Mutating a minibinder against COQ4

The target is the mitochondrial ubiquinone biosynthesis protein COQ4 homolog from Mesangiospermae.

Target sequence: MVGGGRIKLKTWQQAAVALGSAVGALLDPRRADLIAALGETTGKPAFERVLQRMKTSPEGRAVLLERPRVIFANVGHAWDLPENTFGAAYARFMGSRNFSPDDRPPVRFMDTDELAYVAMRAREVHDFWHTLFDLPTNLIGESALKVIEFRQMYLPMCMMSVIGGTTRFSEKQRKLFYQHYFPWAVRAGTQCTDLMCVYYEQHFHEDLEDVRRKLGIVPVPPVP

Starting binder sequence: SEDEELVSLFMLFDKFAKVAKKTPNSGKTMARALKLMAKYVNDGDDEARKELVELMEDFIKKN

In silico complex, binder last:
Amino acid sequence: MVGGGRIKLKTWQQAAVALGSAVGALLDPRRADLIAALGETTGKPAFERVLQRMKTSPEGRAVLLERPRVIFANVGHAWDLPENTFGAAYARFMGSRNFSPDDRPPVRFMDTDELAYVAMRAREVHDFWHTLFDLPTNLIGESALKVIEFRQMYLPMCMMSVIGGTTRFSEKQRKLFYQHYFPWAVRAGTQCTDLMCVYYEQHFHEDLEDVRRKLGIVPVPPVP
Amino acid sequence: SEDEELVSLFMLFDKFAKVAKKTPNSGKTMARALKLMAKYVNDGDDEARKELVELMEDFIKKN
């Protein structure tokens, strides 16, 4: 490292990089690396707040200390759990979509290993939240989940993701989203407990509805 | 209520983003809007929220 100098992006350069990355990610959703980088660079203050909340929660502290990773080696036993359990519901969600928990990009832009873990945990618990809120992975479902994530973590990237999703909705989808999913998602994200402070893997054996009740989860209501 | 205000903010931002995509030379306005949104979201800065709303409304009106 030369002479104690680091080059910082000026505020407008950061905004320009964020805008370009947001447009790029919205135009090519296969660029998970751009989405991850945008979330990390704009989300540091939010992840610092999440970290502090986890430190003040007994369950959150256990997550920070043990640093569980949501990878198949660690969560694969969920596939063998009784049908009524949260773990089995998660396994059905992942299996029916042929998703692998192992496919996530690394965290690159956090200042400490602790913050990097929090950022990775936020990515990894996303599928648990799909399971708990009973949200599909289509454009509306992902957008609704981003509203919940926004209410939980106040990440700027979540708001940008919602906007990017809604600009791609058909008129019918837009109407359905703003009239049905969005108001529910705002309430659901506000009413539930601090979902980043939950050690989900320790609850896999529990009845799904009991987990929902304990966490204050109101799953998505059926469309009228 | 707070829920209704949030819905209104997202709907306004959605409309702003659609207009900005169609408008030449909107990059500076978009960058400013994103900066204000980040201040509101990260810092709880209600003045940034108000400035964001005003910026978006003025931009939509002009374009």

Every structure here is computed, and every statement about binding is drawn from those predictions, not from measurement.

Mutant 1. We begin with V7→S/F10→V, in the binder's first helix. V7 rests on the target's F182, while F10 sits among target residues F150, M159, V162 and F182. Following these mutations, the binder is predicted to bind far more weakly. It has no reliable placement on the target, so there are no new contacts to read. Both mutations remove nonpolar surface from a greasy patch, which is the likely cost, though we cannot separate their shares.

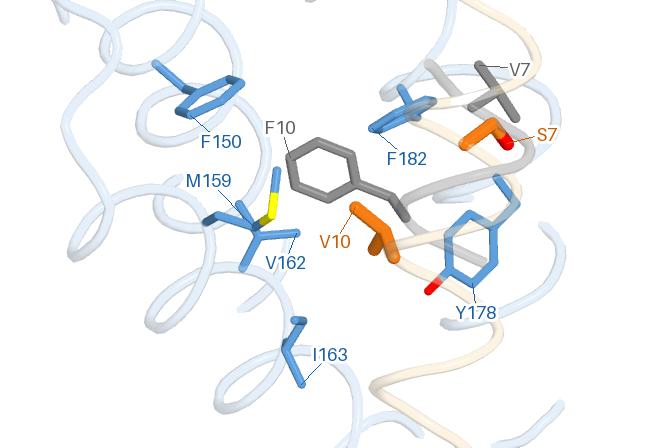
V7→S/F10→V near target F150, M159, V162 and F182, with old side chains gray, new ones orange and target residues blue. In every panel, a dashed line is a polar contact in that particular model; the text follows the consensus of the predictions, so the two can differ.

Mutant 2. F10→D alone swaps that same ring, lying against target F150, M159, V162 and F182, for a short acid. One would expect this mutant to bind far less tightly than the parent sequence, our best design so far. No dependable complex emerges. Presumably the ring's packing is missed, and a carboxylate is costly to bury among nonpolar side chains.

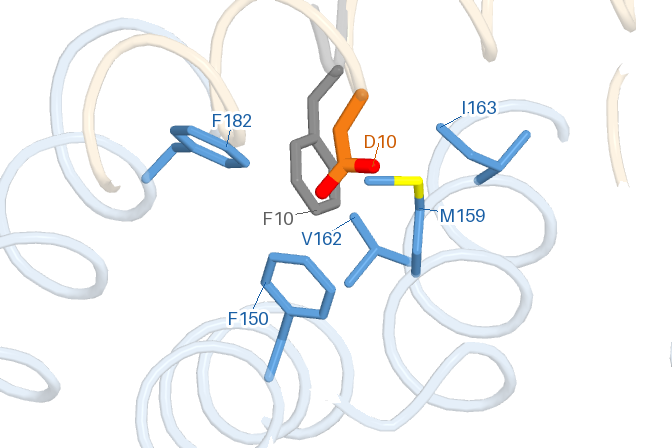
F10→D laid onto the parent's pose, among target F150, M159, V162, I163 and F182.

Mutant 3. F13→I/M37→W changes both helices. Binder F13 touches target I163, and binder M37 lies against target P156, M159 and M160. Carrying these mutations, the modelled complex appears about as stable as the parent's, and we keep the parent sequence. I13 contacts target M159 and I163. W37 meets target F150, P156 and M159 and hydrogen-bonds to the P156 backbone. Elsewhere, binder D14 gains a hydrogen bond to target Y178, while binder N42 leaves P156. The gains and losses may simply cancel.

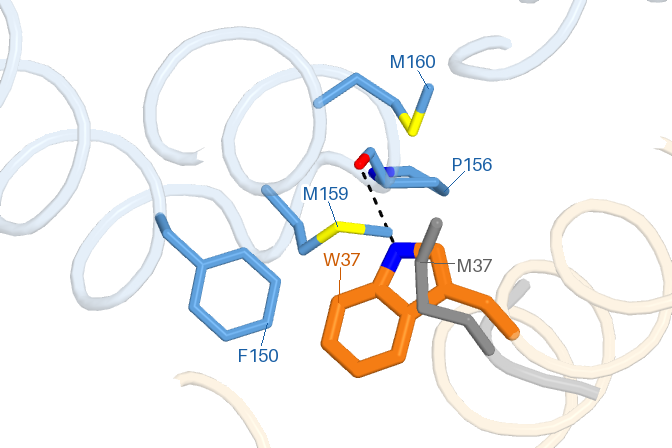
M37→W beside target F150, P156, M159 and M160.

Mutant 4. In L9→V/L34→I, the binder's L9 only grazes target M159, and its L34 leans on target M160. The model suggests that the pair leaves affinity lower than before, so we set it aside. The placement is too uncertain for contacts to explain why. Both new side chains branch close to the backbone, which helices tend to like less than leucine, but we cannot blame either one.

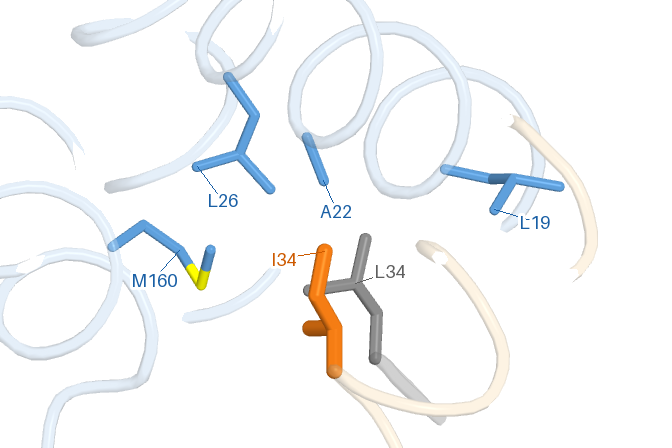
L34→I with target L19, A22, L26 and M160.

Mutant 5. K21→L replaces a first-helix lysine that just brushes target T167. Following this mutation, the binder is predicted to bind far more strongly, and it becomes the parent sequence. L21 settles against target L26 and L27. Other packing appears too: binder F13 on target M160, binder D14 on target T166, and binder M30 on target V23. A charge that contributed little has given way to a leucine among leucines, which probably helps seat both helices.

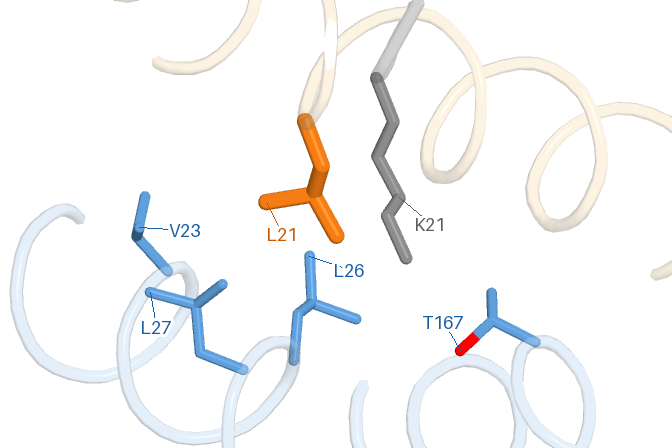
K21→L with target V23, L26, L27 and T167.

Mutant 6. V41→L/N42→I takes us to the second helix. V41 nestles among target F150, Y154, L155 and P156. N42 touches target P45 and P156, hydrogen-bonds to the backbone of target T42, and uses its own backbone to bond with target R49. One would expect this mutant to bind far more weakly than the parent sequence. It finds no convincing position. Leucine may crowd the valine's niche, and isoleucine cannot make a side-chain hydrogen bond; either could matter.

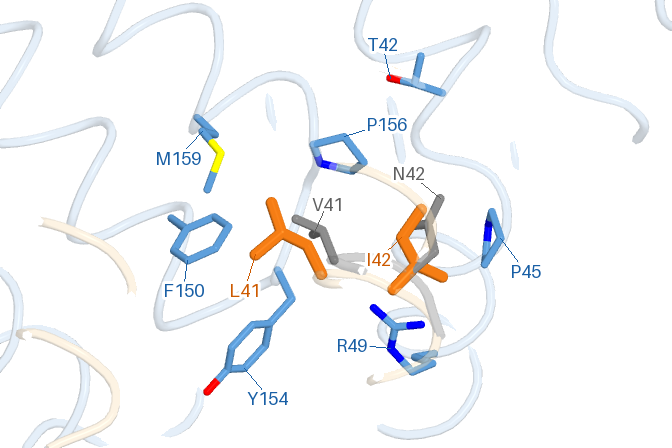
V41→L/N42→I laid onto the parent's pose, near target T42, P45, R49, F150, Y154 and P156.

Mutant 7. Now consider L9→Y/F10→D. In the current parent sequence, L9 contacts target M159, and F10 contacts target M159, V162, I163 and F182. Carrying this pair, the predicted complex appears far less stable, and its geometry is uncertain. Aspartate at position 10 was already damaging alone, so it probably suffices as an explanation, and we learn little about the tyrosine.

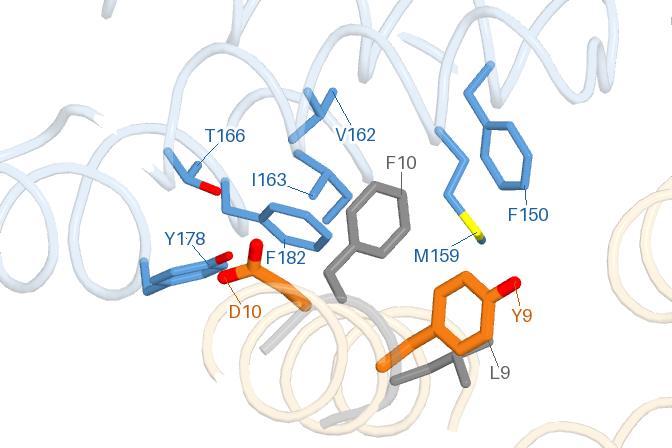
L9→Y/F10→D laid onto the parent's pose, near target F150, M159, V162, I163 and F182.

Mutant 8. L21→K/V41→S alters the leucine that meets target L26 and L27 and the valine that meets target F150, Y154, L155 and P156. The model suggests that this leaves affinity far lower than before. K21 again only skims target T167. S41 still touches F150 and P156 and hydrogen-bonds to the Y154 backbone, but binder L6 loses target F182, and binder F13 loses target M159 and M160. Undoing the helpful leucine could explain much of the drop; the serine's new bond evidently does not make up for it.

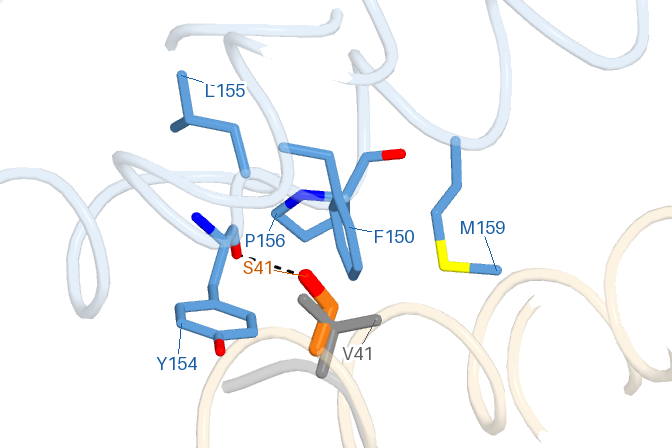
V41→S beside target F150, Y154, L155 and P156.

Mutant 9. A31→S adds a hydroxyl to a second-helix alanine that sits against target L19. Following this mutation, the binder is expected to bind far more weakly. With no trustworthy pose, contacts cannot explain so large an effect. Perhaps a polar group is unwelcome so close to leucine, and serine also favors a helix less than alanine does.

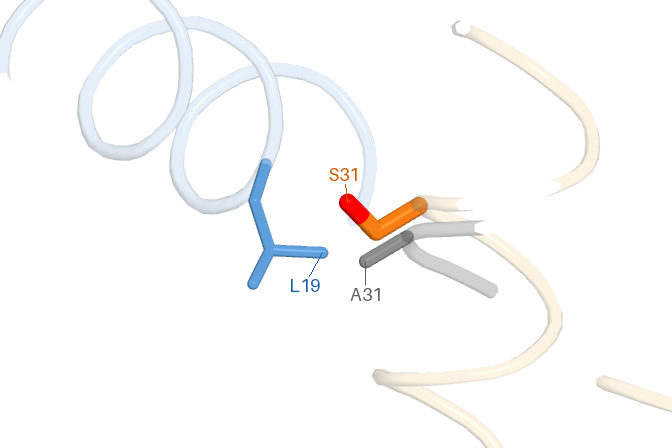
A31→S next to target L19.

Mutant 10. F13→W/N42→F enlarges two binder residues. F13 lies on target M159, M160 and I163, while N42 hydrogen-bonds with target T42 and R49 and touches P45 and P156. One would expect this mutant to hold the target far less tightly than the parent sequence does. Its docking is unresolved. The larger rings may not fit, and phenylalanine gives up the amide that bonds to the target's backbone.

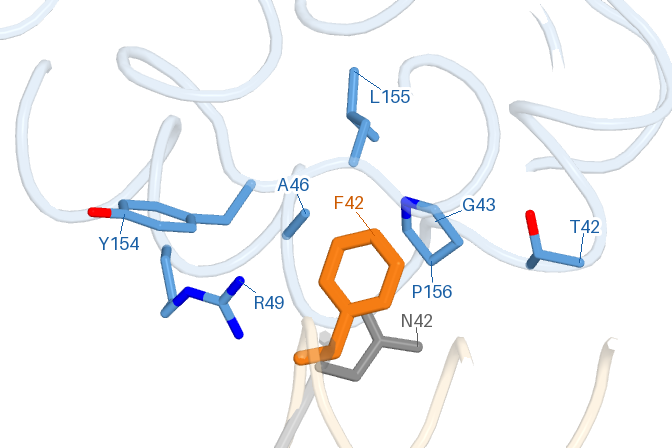
N42→F laid onto the parent's pose, near target T42, R49, Y154 and P156.

Mutant 11. F10→Y adds just a hydroxyl to the ring that contacts target M159, V162, I163 and F182. Carrying this mutation, the computed complex appears far less stable than the parent's, with no well-defined arrangement. So being aromatic does not seem to be enough here. The pocket probably offers the hydroxyl too little room, or no partner to replace the water it must shed.

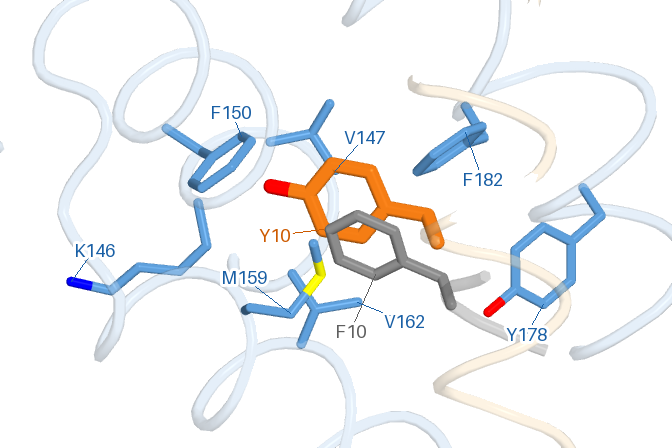
F10→Y among target K146, V147, F150, M159, V162 and F182.

Mutant 12. F10→Y/D14→N combines the same mutation in that nonpolar pocket with one at D14, which touches and hydrogen-bonds to target T166 and forms a salt bridge with target R174. The model suggests that affinity ends up far below that of the parent sequence. No credible pose is available. Asparagine lacks the charge for a salt bridge, but the tyrosine alone could account for the result.

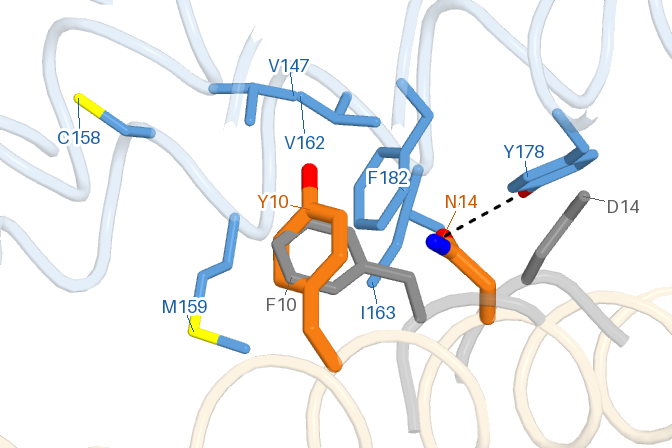
F10→Y/D14→N with target M159, V162, I163, Y178 and F182.

Mutant 13. F10→Y/F13→Y puts hydroxyls on neighboring binder rings. Both touch target M159 and I163, with F10 also reaching target V162 and F182, and F13 reaching target M160. Following these mutations, predicted binding is far weaker, and the binder cannot be placed with confidence. Every mutant with Y10 has fared badly, so this says little about Y13 itself.

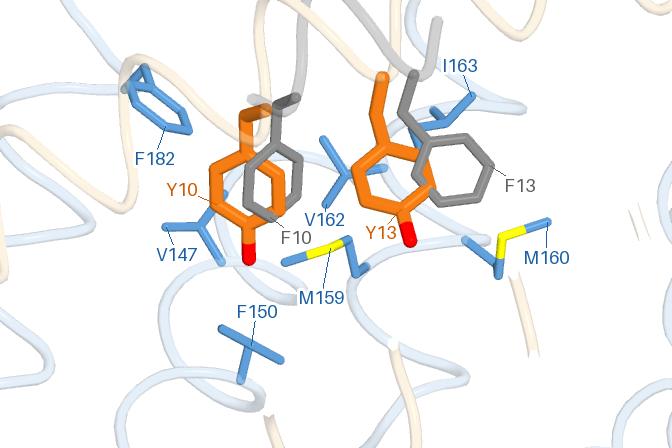
F10→Y/F13→Y with target F150, M159, M160, I163 and F182.

Mutant 14. M30→S shortens a second-helix methionine that rests on target V23. One would expect this mutant to bind far more weakly than the parent sequence. There is no reliable structure to inspect, but a small polar serine probably cannot cover the nonpolar face of that target helix as methionine does. The result echoes serine at binder position 31, next door.

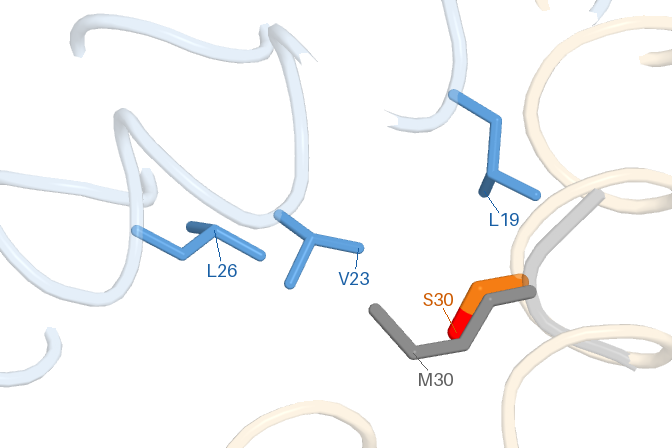
M30→S laid onto the parent's pose, near target L19, V23 and L26.

Mutant 15. In V7→L/L34→I, binder V7 starts against target F182, and binder L34 against target A18 and M160. Carrying these mutations, the modelled complex appears far more stable, and this becomes the parent sequence. L7 spans target Y178 and F182, and I34 meets target A22 and M160. Binder M30 shifts from target V23 to L26, while binder L6 and L21 lose target F182 and L27, respectively. Leucine's longer reach across the aromatic rings is a plausible cause. Still, neither mutation is tested alone, and L34→I also belongs to the less favorable mutant 4, so its value may depend on its company.

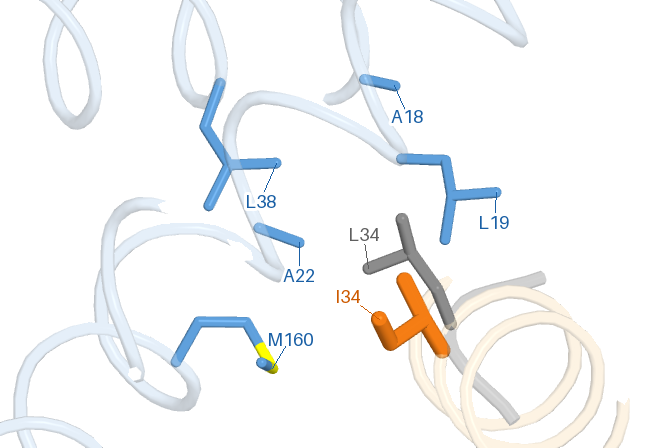
L34→I with target A18, L19, A22, L38 and M160.

Mutant 16. E2→R/L6→P sits near the binder's N terminus, where E2 makes glancing contact with target R151 and L6 leans on target F150. The model suggests that the pair leaves affinity far lower than before. No clear binding mode remains. Proline probably disrupts the first helix, and the new arginine may be repelled by R151.

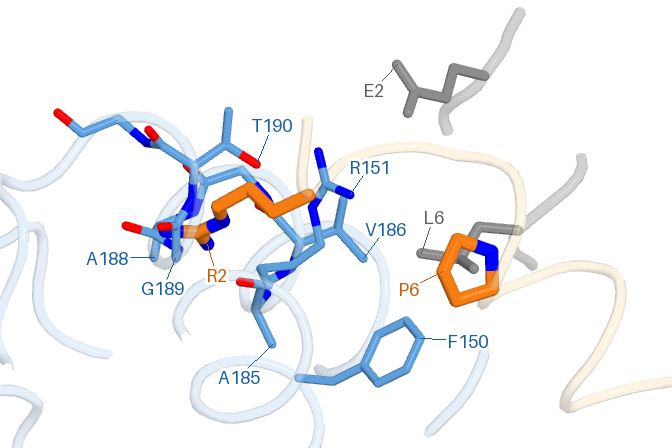
E2→R/L6→P laid onto the parent's pose, near target F150, R151 and V186.

Mutant 17. K18→R/A38→I changes a lysine that touches target T167, close to the positive charge of target R174, and an alanine that touches target P156. Following these mutations, the binder is predicted to bind more strongly, and we carry both forward. R18 lies against T167 and R174, although the like charges remain close. I38 keeps P156 and adds target T42, and binder I34 gains target L19. Fuller packing probably explains the gain, but we cannot assign it to one mutation.

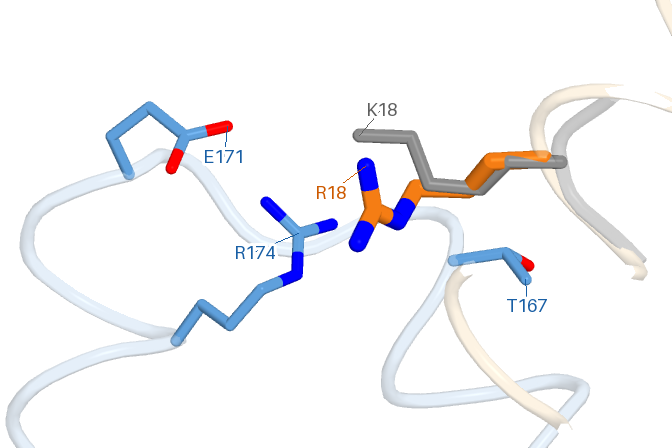
K18→R beside target T167, E171 and R174.

The best design overall is mutant 17, which carries V7→L/K18→R/K21→L/L34→I/A38→I. It is predicted to bind far better than the starting binder, with a confidently modelled interface.

Final binder sequence: SEDEELLSLFMLFDKFARVALKTPNSGKTMARAIKLMIKYVNDGDDEARKELVELMEDFIKKN

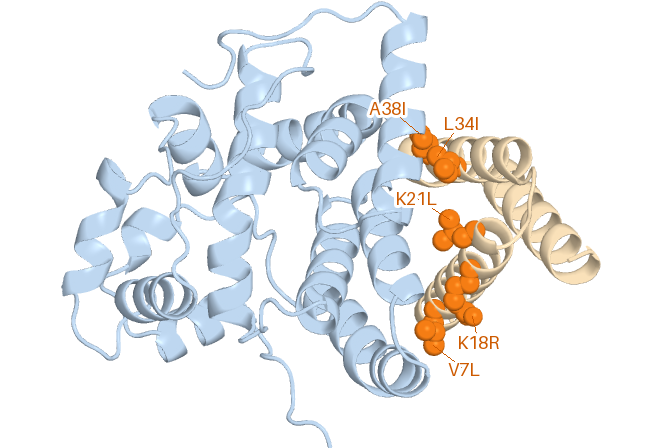
The whole final complex, with the target pale blue, the binder pale orange and side chains that differ from the start as orange spheres.

So what does this target want? The predictions favor a broad nonpolar face across two helices. On the first, they favor phenylalanine at binder position 10, against target F150, M159, V162 and F182, with leucine at 7 reaching target Y178 and F182. Binder D14 supplies polar links to target T166, R174 and Y178, though its worth is never isolated. Leucine over lysine at 21 is the only gain traced to a single mutation, even though it is not among the final complex's main contacts.

On the second helix, the favored binder sets M30, A31 and I34 against the target helix bearing L19, A22 and L26. Its M37, I38 and V41 gather around target P156, and its N42 hydrogen-bonds to the target's backbone. Binder positions 13 and 37 seem to accept other hydrophobic side chains, at least as the pair tried here.

The predictions argue against aspartate or even tyrosine at binder position 10, and against serine at 30 or 31. With less certainty, because the mutations come in pairs, they also discourage proline in the first helix, less nonpolar bulk at 7 and 10, and bulky hydrophobic replacements for N42.